# Mutations in a minibinder against a DUF1573 domain-containing protein

The target was a DUF1573 domain-containing protein.

Target sequence: MWKTTSKNQVITENQNLQPDGYSQLLLKNIGDCDCTVNDNIPLPAGDTFSWENDAGIVIDETTFVRFVGDGLVKKVLVVKTYFRKE

Starting minibinder: MRKLSLDEIEAFVEKHGDRTTKAMFKAFKEGKPYDGARYRRQLYSNLRRLFRENGLPPELLNQ

All structures and outcomes described here came from computational prediction, and none was measured.

## Step 1: R52K

R52K was predicted to diminish binding relative to the starting design, which remained the parent. Arg52, in helix 3 of the binder, had formed a salt bridge with the target's Glu52. The lysine variant could not be placed reliably on the target. Since the charge was preserved, arginine's longer reach or broader hydrogen-bonding group may have mattered.

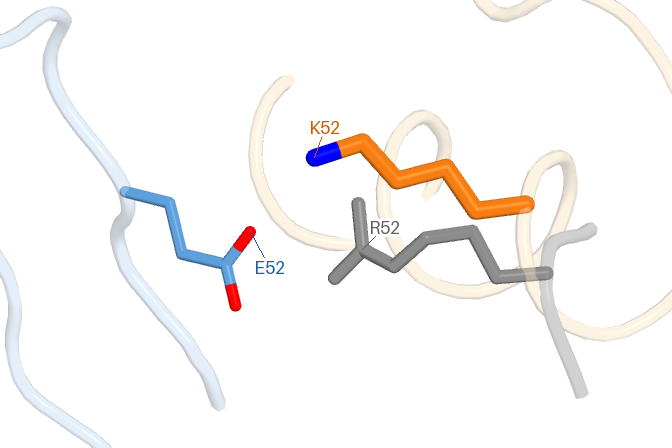
R52K beside target Glu52, with the old side chain in gray, the new one in orange and the target in blue. In every panel, a dashed line is a polar contact in that particular model; the text counts only contacts that most of the models share.

## Step 2: M24N+R38L

M24N+R38L was expected to reduce affinity sharply and was discarded. Met24, in binder helix 2, had rested against target Ile41 and Phe49, while Arg38 in helix 3 had paired with target Glu61. No dependable complex emerged. Either a polar amide facing a hydrophobic patch or the loss of a charge partner for Glu61 could have been responsible.

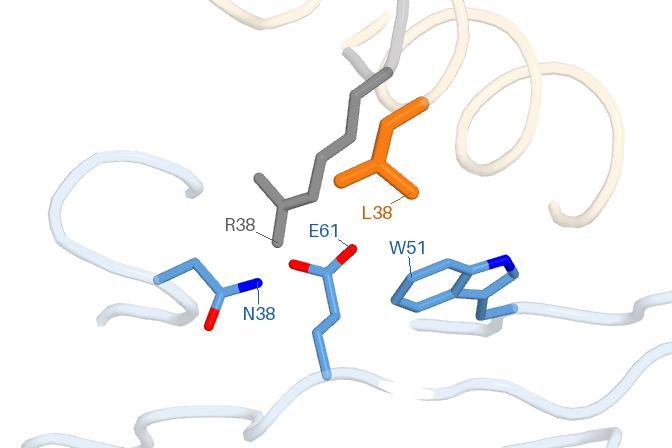
R38L with target Asn38, Trp51 and Glu61.

## Step 3: D18F+R49N

Together, D18F+R49N were predicted to diminish binding greatly, so the parent stood. The binder's loop residue Asp18 had lain against the like-charged target Asp47, and Arg49 in helix 3 had hydrogen-bonded to the target's Thr48 backbone and Ser50. The variant's binding mode was uncertain. Asparagine may have been too short to keep those bonds, outweighing any relief from charge repulsion, though the bulky phenylalanine could also have interfered.

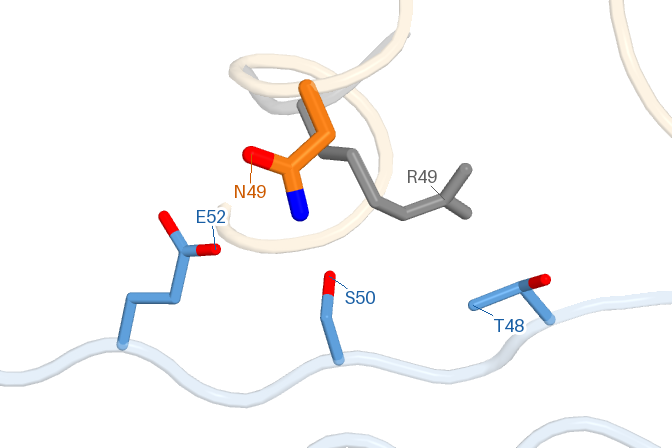
R49N laid onto the parent's pose, near target Thr48, Ser50 and Glu52.

## Step 4: R19K+R49Y

A large reduction in affinity was expected from R19K+R49Y, which was not kept. Arg19, in binder helix 2, had touched target Pro44, bonded to the Ala45 backbone and used its own backbone to bond to Asp47. The new side chains could not be located with confidence. A rigid ring at position 49 may have been a poor substitute for flexible arginine, but its effect was not isolated.

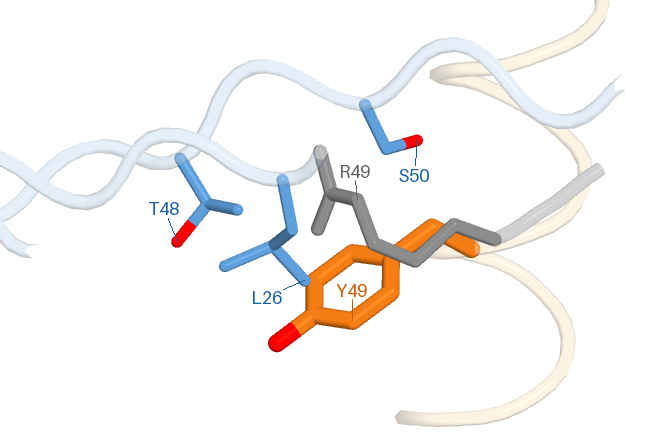
R49Y with target Leu26, Thr48 and Ser50.

## Step 5: R19N+Y39R

R19N+Y39R was predicted to diminish binding and was set aside. It shortened the binder side chain next to target Pro44 and put a charge in helix 3 where Tyr39 had leaned on target Ile41. Both mutations plausibly weakened nonpolar contact, although there was no trustworthy structure to confirm this.

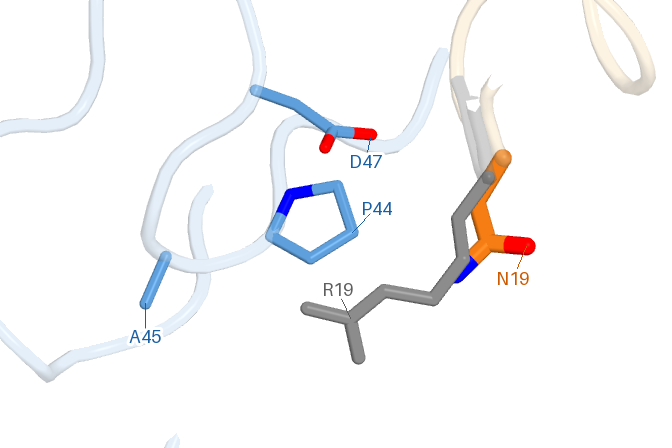
R19N with target Pro44, Ala45 and Asp47.

## Step 6: T20V

On its own, T20V was expected to reduce affinity, and threonine was retained. Thr20, in binder helix 2, had nestled against target Pro42 and Asp47, hydrogen-bonding to the backbone of the former and the side chain of the latter. Valine is similar in size but has no hydroxyl. The variant's placement was unresolved, but the comparison suggested that the site depended on polar bonding as well as shape.

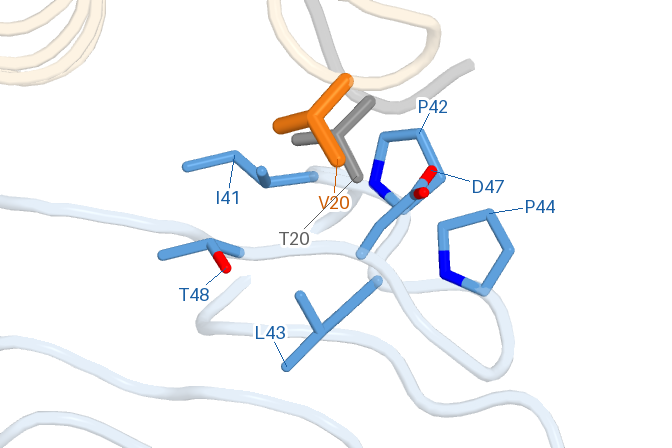
T20V among target residues including Pro42, Leu43 and Asp47.

## Step 7: T20S+Y39F

With T20S+Y39F, binding was predicted to diminish steeply, and the parent was unchanged. Serine kept the hydroxyl of binder Thr20 but lost its methyl group, while phenylalanine kept the ring that had met target Ile41 but lost its hydroxyl. No convincing complex was obtained, so the contacts did not explain why such conservative mutations cost so much.

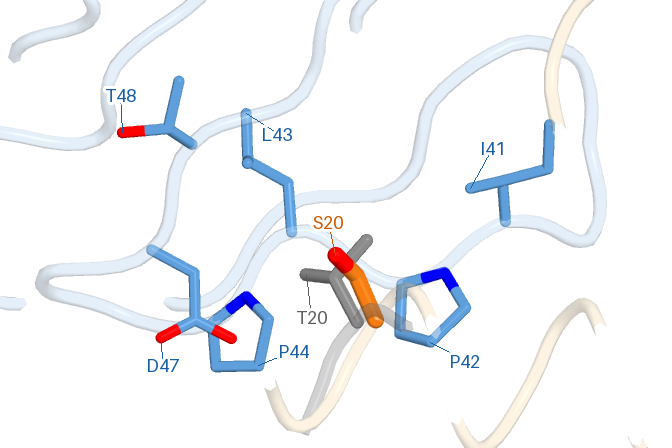
T20S with target Ile41 through Pro44, Asp47 and Thr48.

## Step 8: R19Y

R19Y was predicted to boost binding greatly, and this variant became the parent. Binder Tyr19 gave up the hydrogen bond to target Ala45 but lay against Pro42 as well as Pro44, keeping its backbone bond to Asp47. Aromatic rings stack well on prolines, which probably accounted for the gain. Elsewhere, binder Arg38 gained contact with target Trp51, and binder Ser45 settled against target Glu52 while losing its bond to the Ser50 backbone.

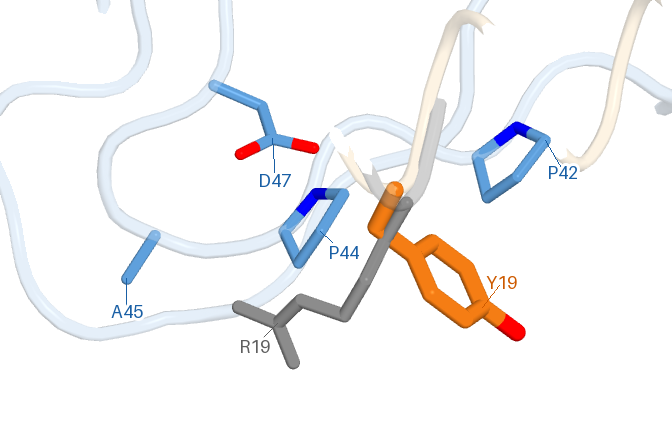
R19Y with target Pro42, Pro44, Ala45 and Asp47.

## Step 9: D18N+N46H

D18N+N46H was expected to reduce affinity against the new parent and was dropped. Binder Asn18 replaced the repulsion from target Asp47 with a hydrogen bond. In helix 3, His46 touched target Phe49 and Ser50 and kept the bond to the Ser50 backbone, but lost the one to its side chain. Binder Arg49 gained a salt bridge to target Glu52, whereas Thr20, Arg38 and Ser45 lost packing against target Asp47, Trp51 and Glu52, respectively. A looser fit may have outweighed the new polar contacts.

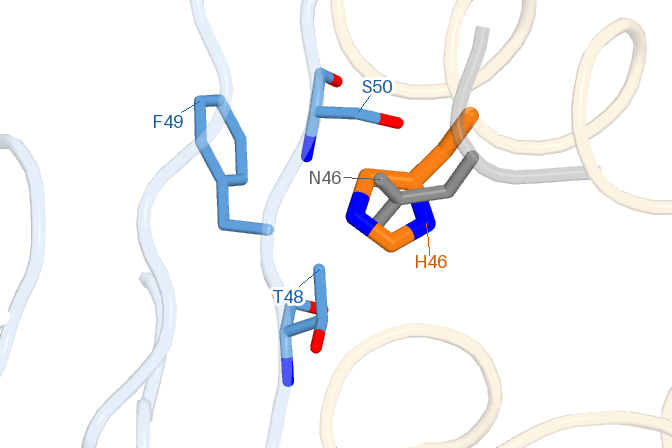
N46H with target Thr48, Phe49 and Ser50.

## Step 10: Y39A

The truncation Y39A was predicted to diminish binding, so tyrosine stayed. Binder Ala39 no longer reached target Ile41 or held any other lasting contact, and the packing of binder Arg38 and Ser45 against target Trp51 and Glu52 also disappeared. The ring thus seemed both to cover Ile41 and to help seat helix 3.

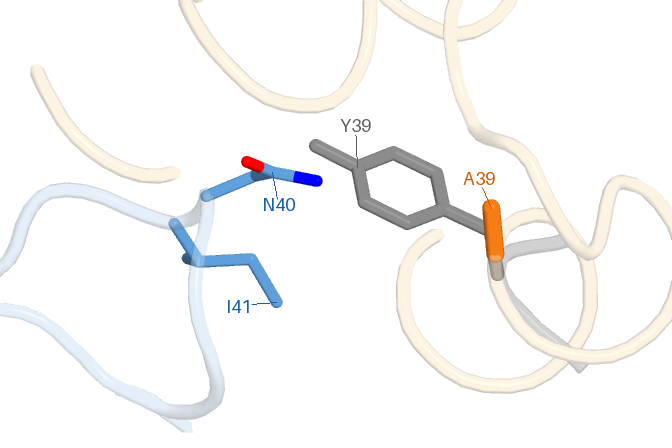
Y39A with target Asn40 and Ile41.

## Step 11: A23S+R38K

A23S+R38K was expected to enhance affinity, and both mutations were carried forward. Ser23, in binder helix 2, touched target Pro42 as alanine had. Lys38 preserved arginine's contact with target Trp51 and its salt bridge to Glu61. The only addition was contact between binder Ser45 and target Ser50, which left the gain largely unexplained and attributable to neither mutation individually.

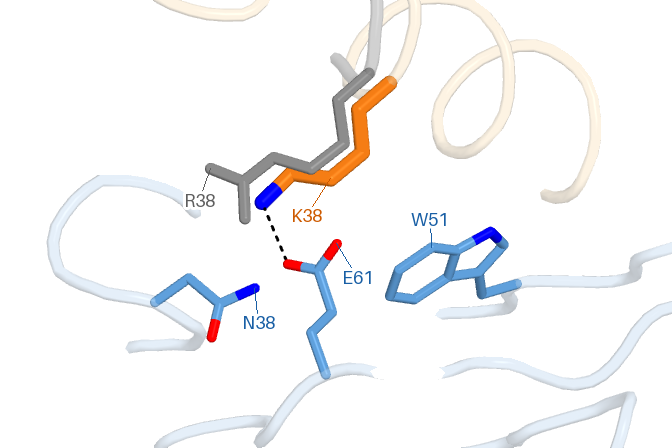
R38K with target Asn38, Trp51 and Glu61.

## Step 12: Y39W

Reduced affinity was expected for Y39W, and it was not adopted. Binder Trp39 still met target Ile41 and extended to Asn40, but binder Ser45 lost its contact with target Ser50. The larger ring may have shifted helix 3, so that covering more surface locally brought no overall benefit.

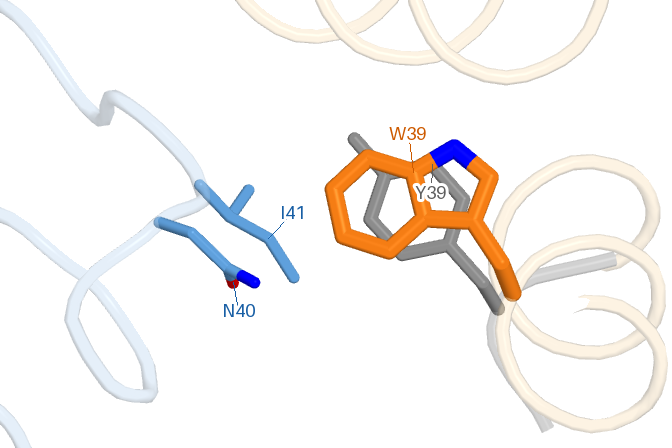
Y39W with target Asn40 and Ile41.

## Step 13: M24F+Y39L

M24F+Y39L was predicted to diminish binding severely and was rejected. Binder Met24 and Tyr39 had shared target Ile41, with methionine also reaching Phe49. Both replacements were hydrophobic, yet the variant had no well-defined position on the target. The patch therefore appeared sensitive to shape, perhaps favoring a flexible chain at 24, a flat ring at 39, or both.

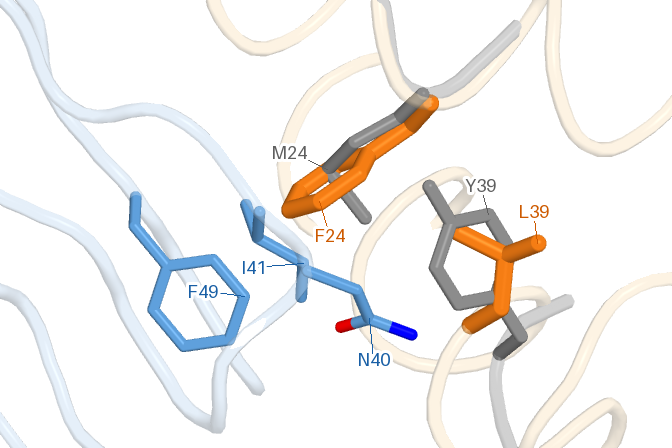
M24F+Y39L laid onto the parent's pose, near target Asn40, Ile41 and Phe49.

## Step 14: Y19F+K38Y

The pair Y19F+K38Y was expected to reduce affinity greatly, leaving the parent in place. Binder Phe19 reproduced tyrosine's contacts. Tyr38, however, left target Trp51 and Glu61 to bond with Asn38 and touch Ile41. Binder Arg41 took over the Trp51 contact and the Glu61 salt bridge, and binder Tyr39 bonded to target Asn40. Meanwhile, binder Ser45 lost packing against target Ser50 and Glu52, as did binder Asn46 against Phe49. This rearrangement along helix 3 was a plausible cause, although a cost from removing the Tyr19 hydroxyl could not be excluded.

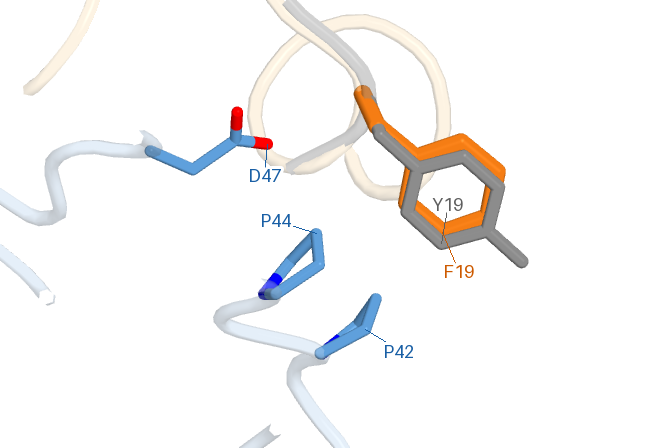
Y19F with target Pro42, Pro44 and Asp47.

## Step 15: T21I+N54Y

T21I+N54Y was predicted to boost binding and was incorporated into the parent. Neither binder position, 21 in helix 2 or 54 in helix 3, made persistent contact with the target before or after. Binder Asn46 gained a hydrogen bond to target Ser50, while Ser45 lost contact with that residue. Any benefit was presumably indirect, perhaps through helix stability, and the contacts did not establish its source.

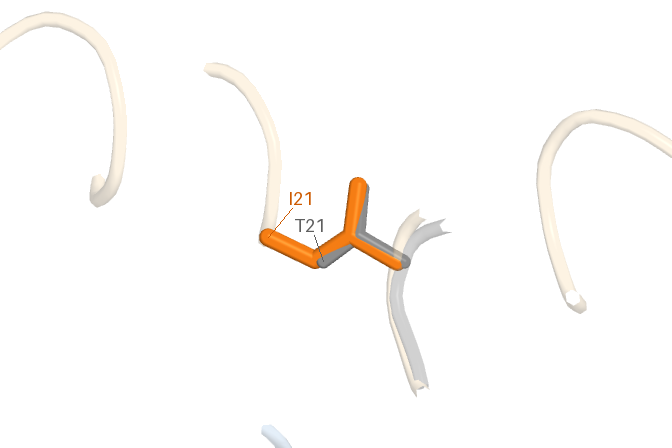
T21I, with no target residue near enough to be drawn.

## Step 16: M24E+K38Q

Binding was predicted to diminish drastically with M24E+K38Q, which was discarded. Binder Glu24 introduced a carboxylate where methionine had met target Ile41 and Phe49, and neutral Gln38 could not form a salt bridge with target Glu61. Burying a charge and losing an ion pair were both credible penalties, but the modelled complex was too uncertain to distinguish them.

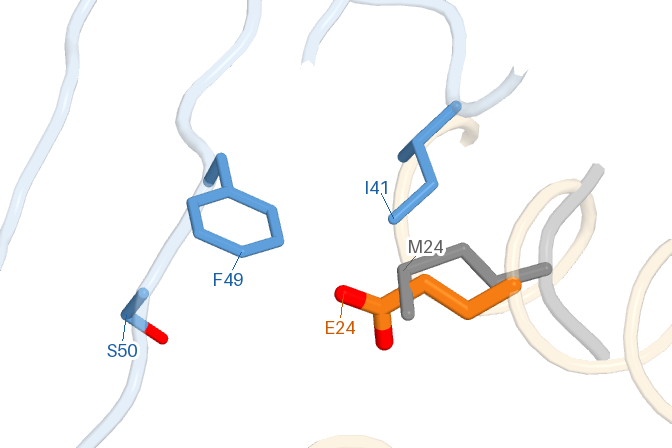
M24E with target Ile41, Phe49 and Ser50.

## Step 17: Y19R+S45E

Y19R+S45E was expected to reduce affinity by a wide margin and was not retained. The first mutation reversed the favorable change of step 8. The second replaced binder Ser45, which had fitted against target Trp51 and Glu52 and bonded to the Glu52 backbone. No reliable arrangement was found, but a longer, acidic side chain might have added crowding and repulsion there.

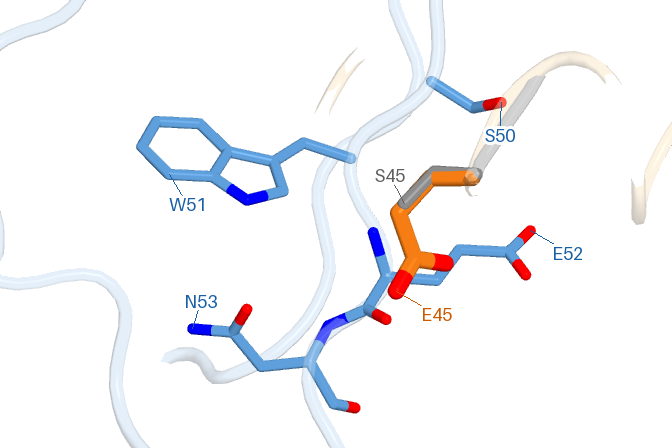
S45E laid onto the parent's pose, near target Ser50, Trp51, Glu52 and Asn53.

## Step 18: Y19F+R49K

For Y19F+R49K, the prediction was greatly diminished binding, and the parent was kept. The variant's orientation on the target remained unclear. Because binder Phe19 had preserved the proline contacts in step 14, lysine may have failed to span target Thr48 and Ser50 as Arg49 did. However, both variants containing Y19F fared very poorly, so the tyrosine hydroxyl may also have mattered.

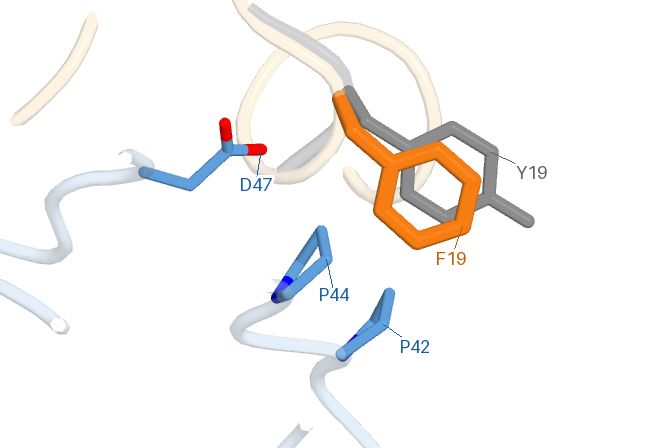
Y19F laid onto the parent's pose, near target Pro42, Pro44 and Asp47.

## The resulting design: R19Y+T21I+A23S+R38K+N54Y

The best design combined the mutations of steps 8, 11 and 15 and was predicted, with a confidently modelled interface, to bind far more strongly than the starting minibinder.

Final sequence: MRKLSLDEIEAFVEKHGDYTIKSMFKAFKEGKPYDGAKYRRQLYSNLRRLFREYGLPPELLNQ

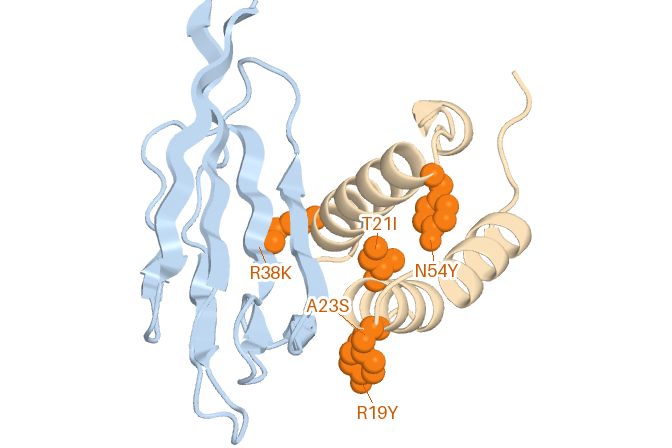
The final complex, with the target in pale blue, the binder in pale orange and the side chains that differ from the start as orange spheres.

## What the target wanted from a binder

In binder helix 2, the predictions favored tyrosine at 19 against target Pro42 and Pro44, the only gain traced to a single mutation. They also favored threonine at 20, bonding to target Pro42 and Asp47, and were consistent with a small residue at 23 and a flexible hydrophobic one at 24, over target Ile41 and Phe49.

In binder helix 3, the preferred designs had lysine or arginine at 38 for target Trp51 and Glu61, tyrosine at 39 for Ile41, and arginine at 52 for Glu52. Between these, binder Gln42 lay against target Phe49 and Trp51, while binder Ser45, Asn46 and Arg49 hydrogen-bonded to the backbone of the target strand from Thr48 to Glu52.

Single mutations argued against removing the hydroxyl at binder position 20, shrinking or enlarging Tyr39, and using lysine at 52. Paired mutations argued, less directly, against replacing Met24 or Arg49, removing the charge at 38, or placing an acid at 45. Overall, the predictions favored close-fitting cover of the target's prolines and hydrophobic patch, with the hydrogen bonds along its strand left intact.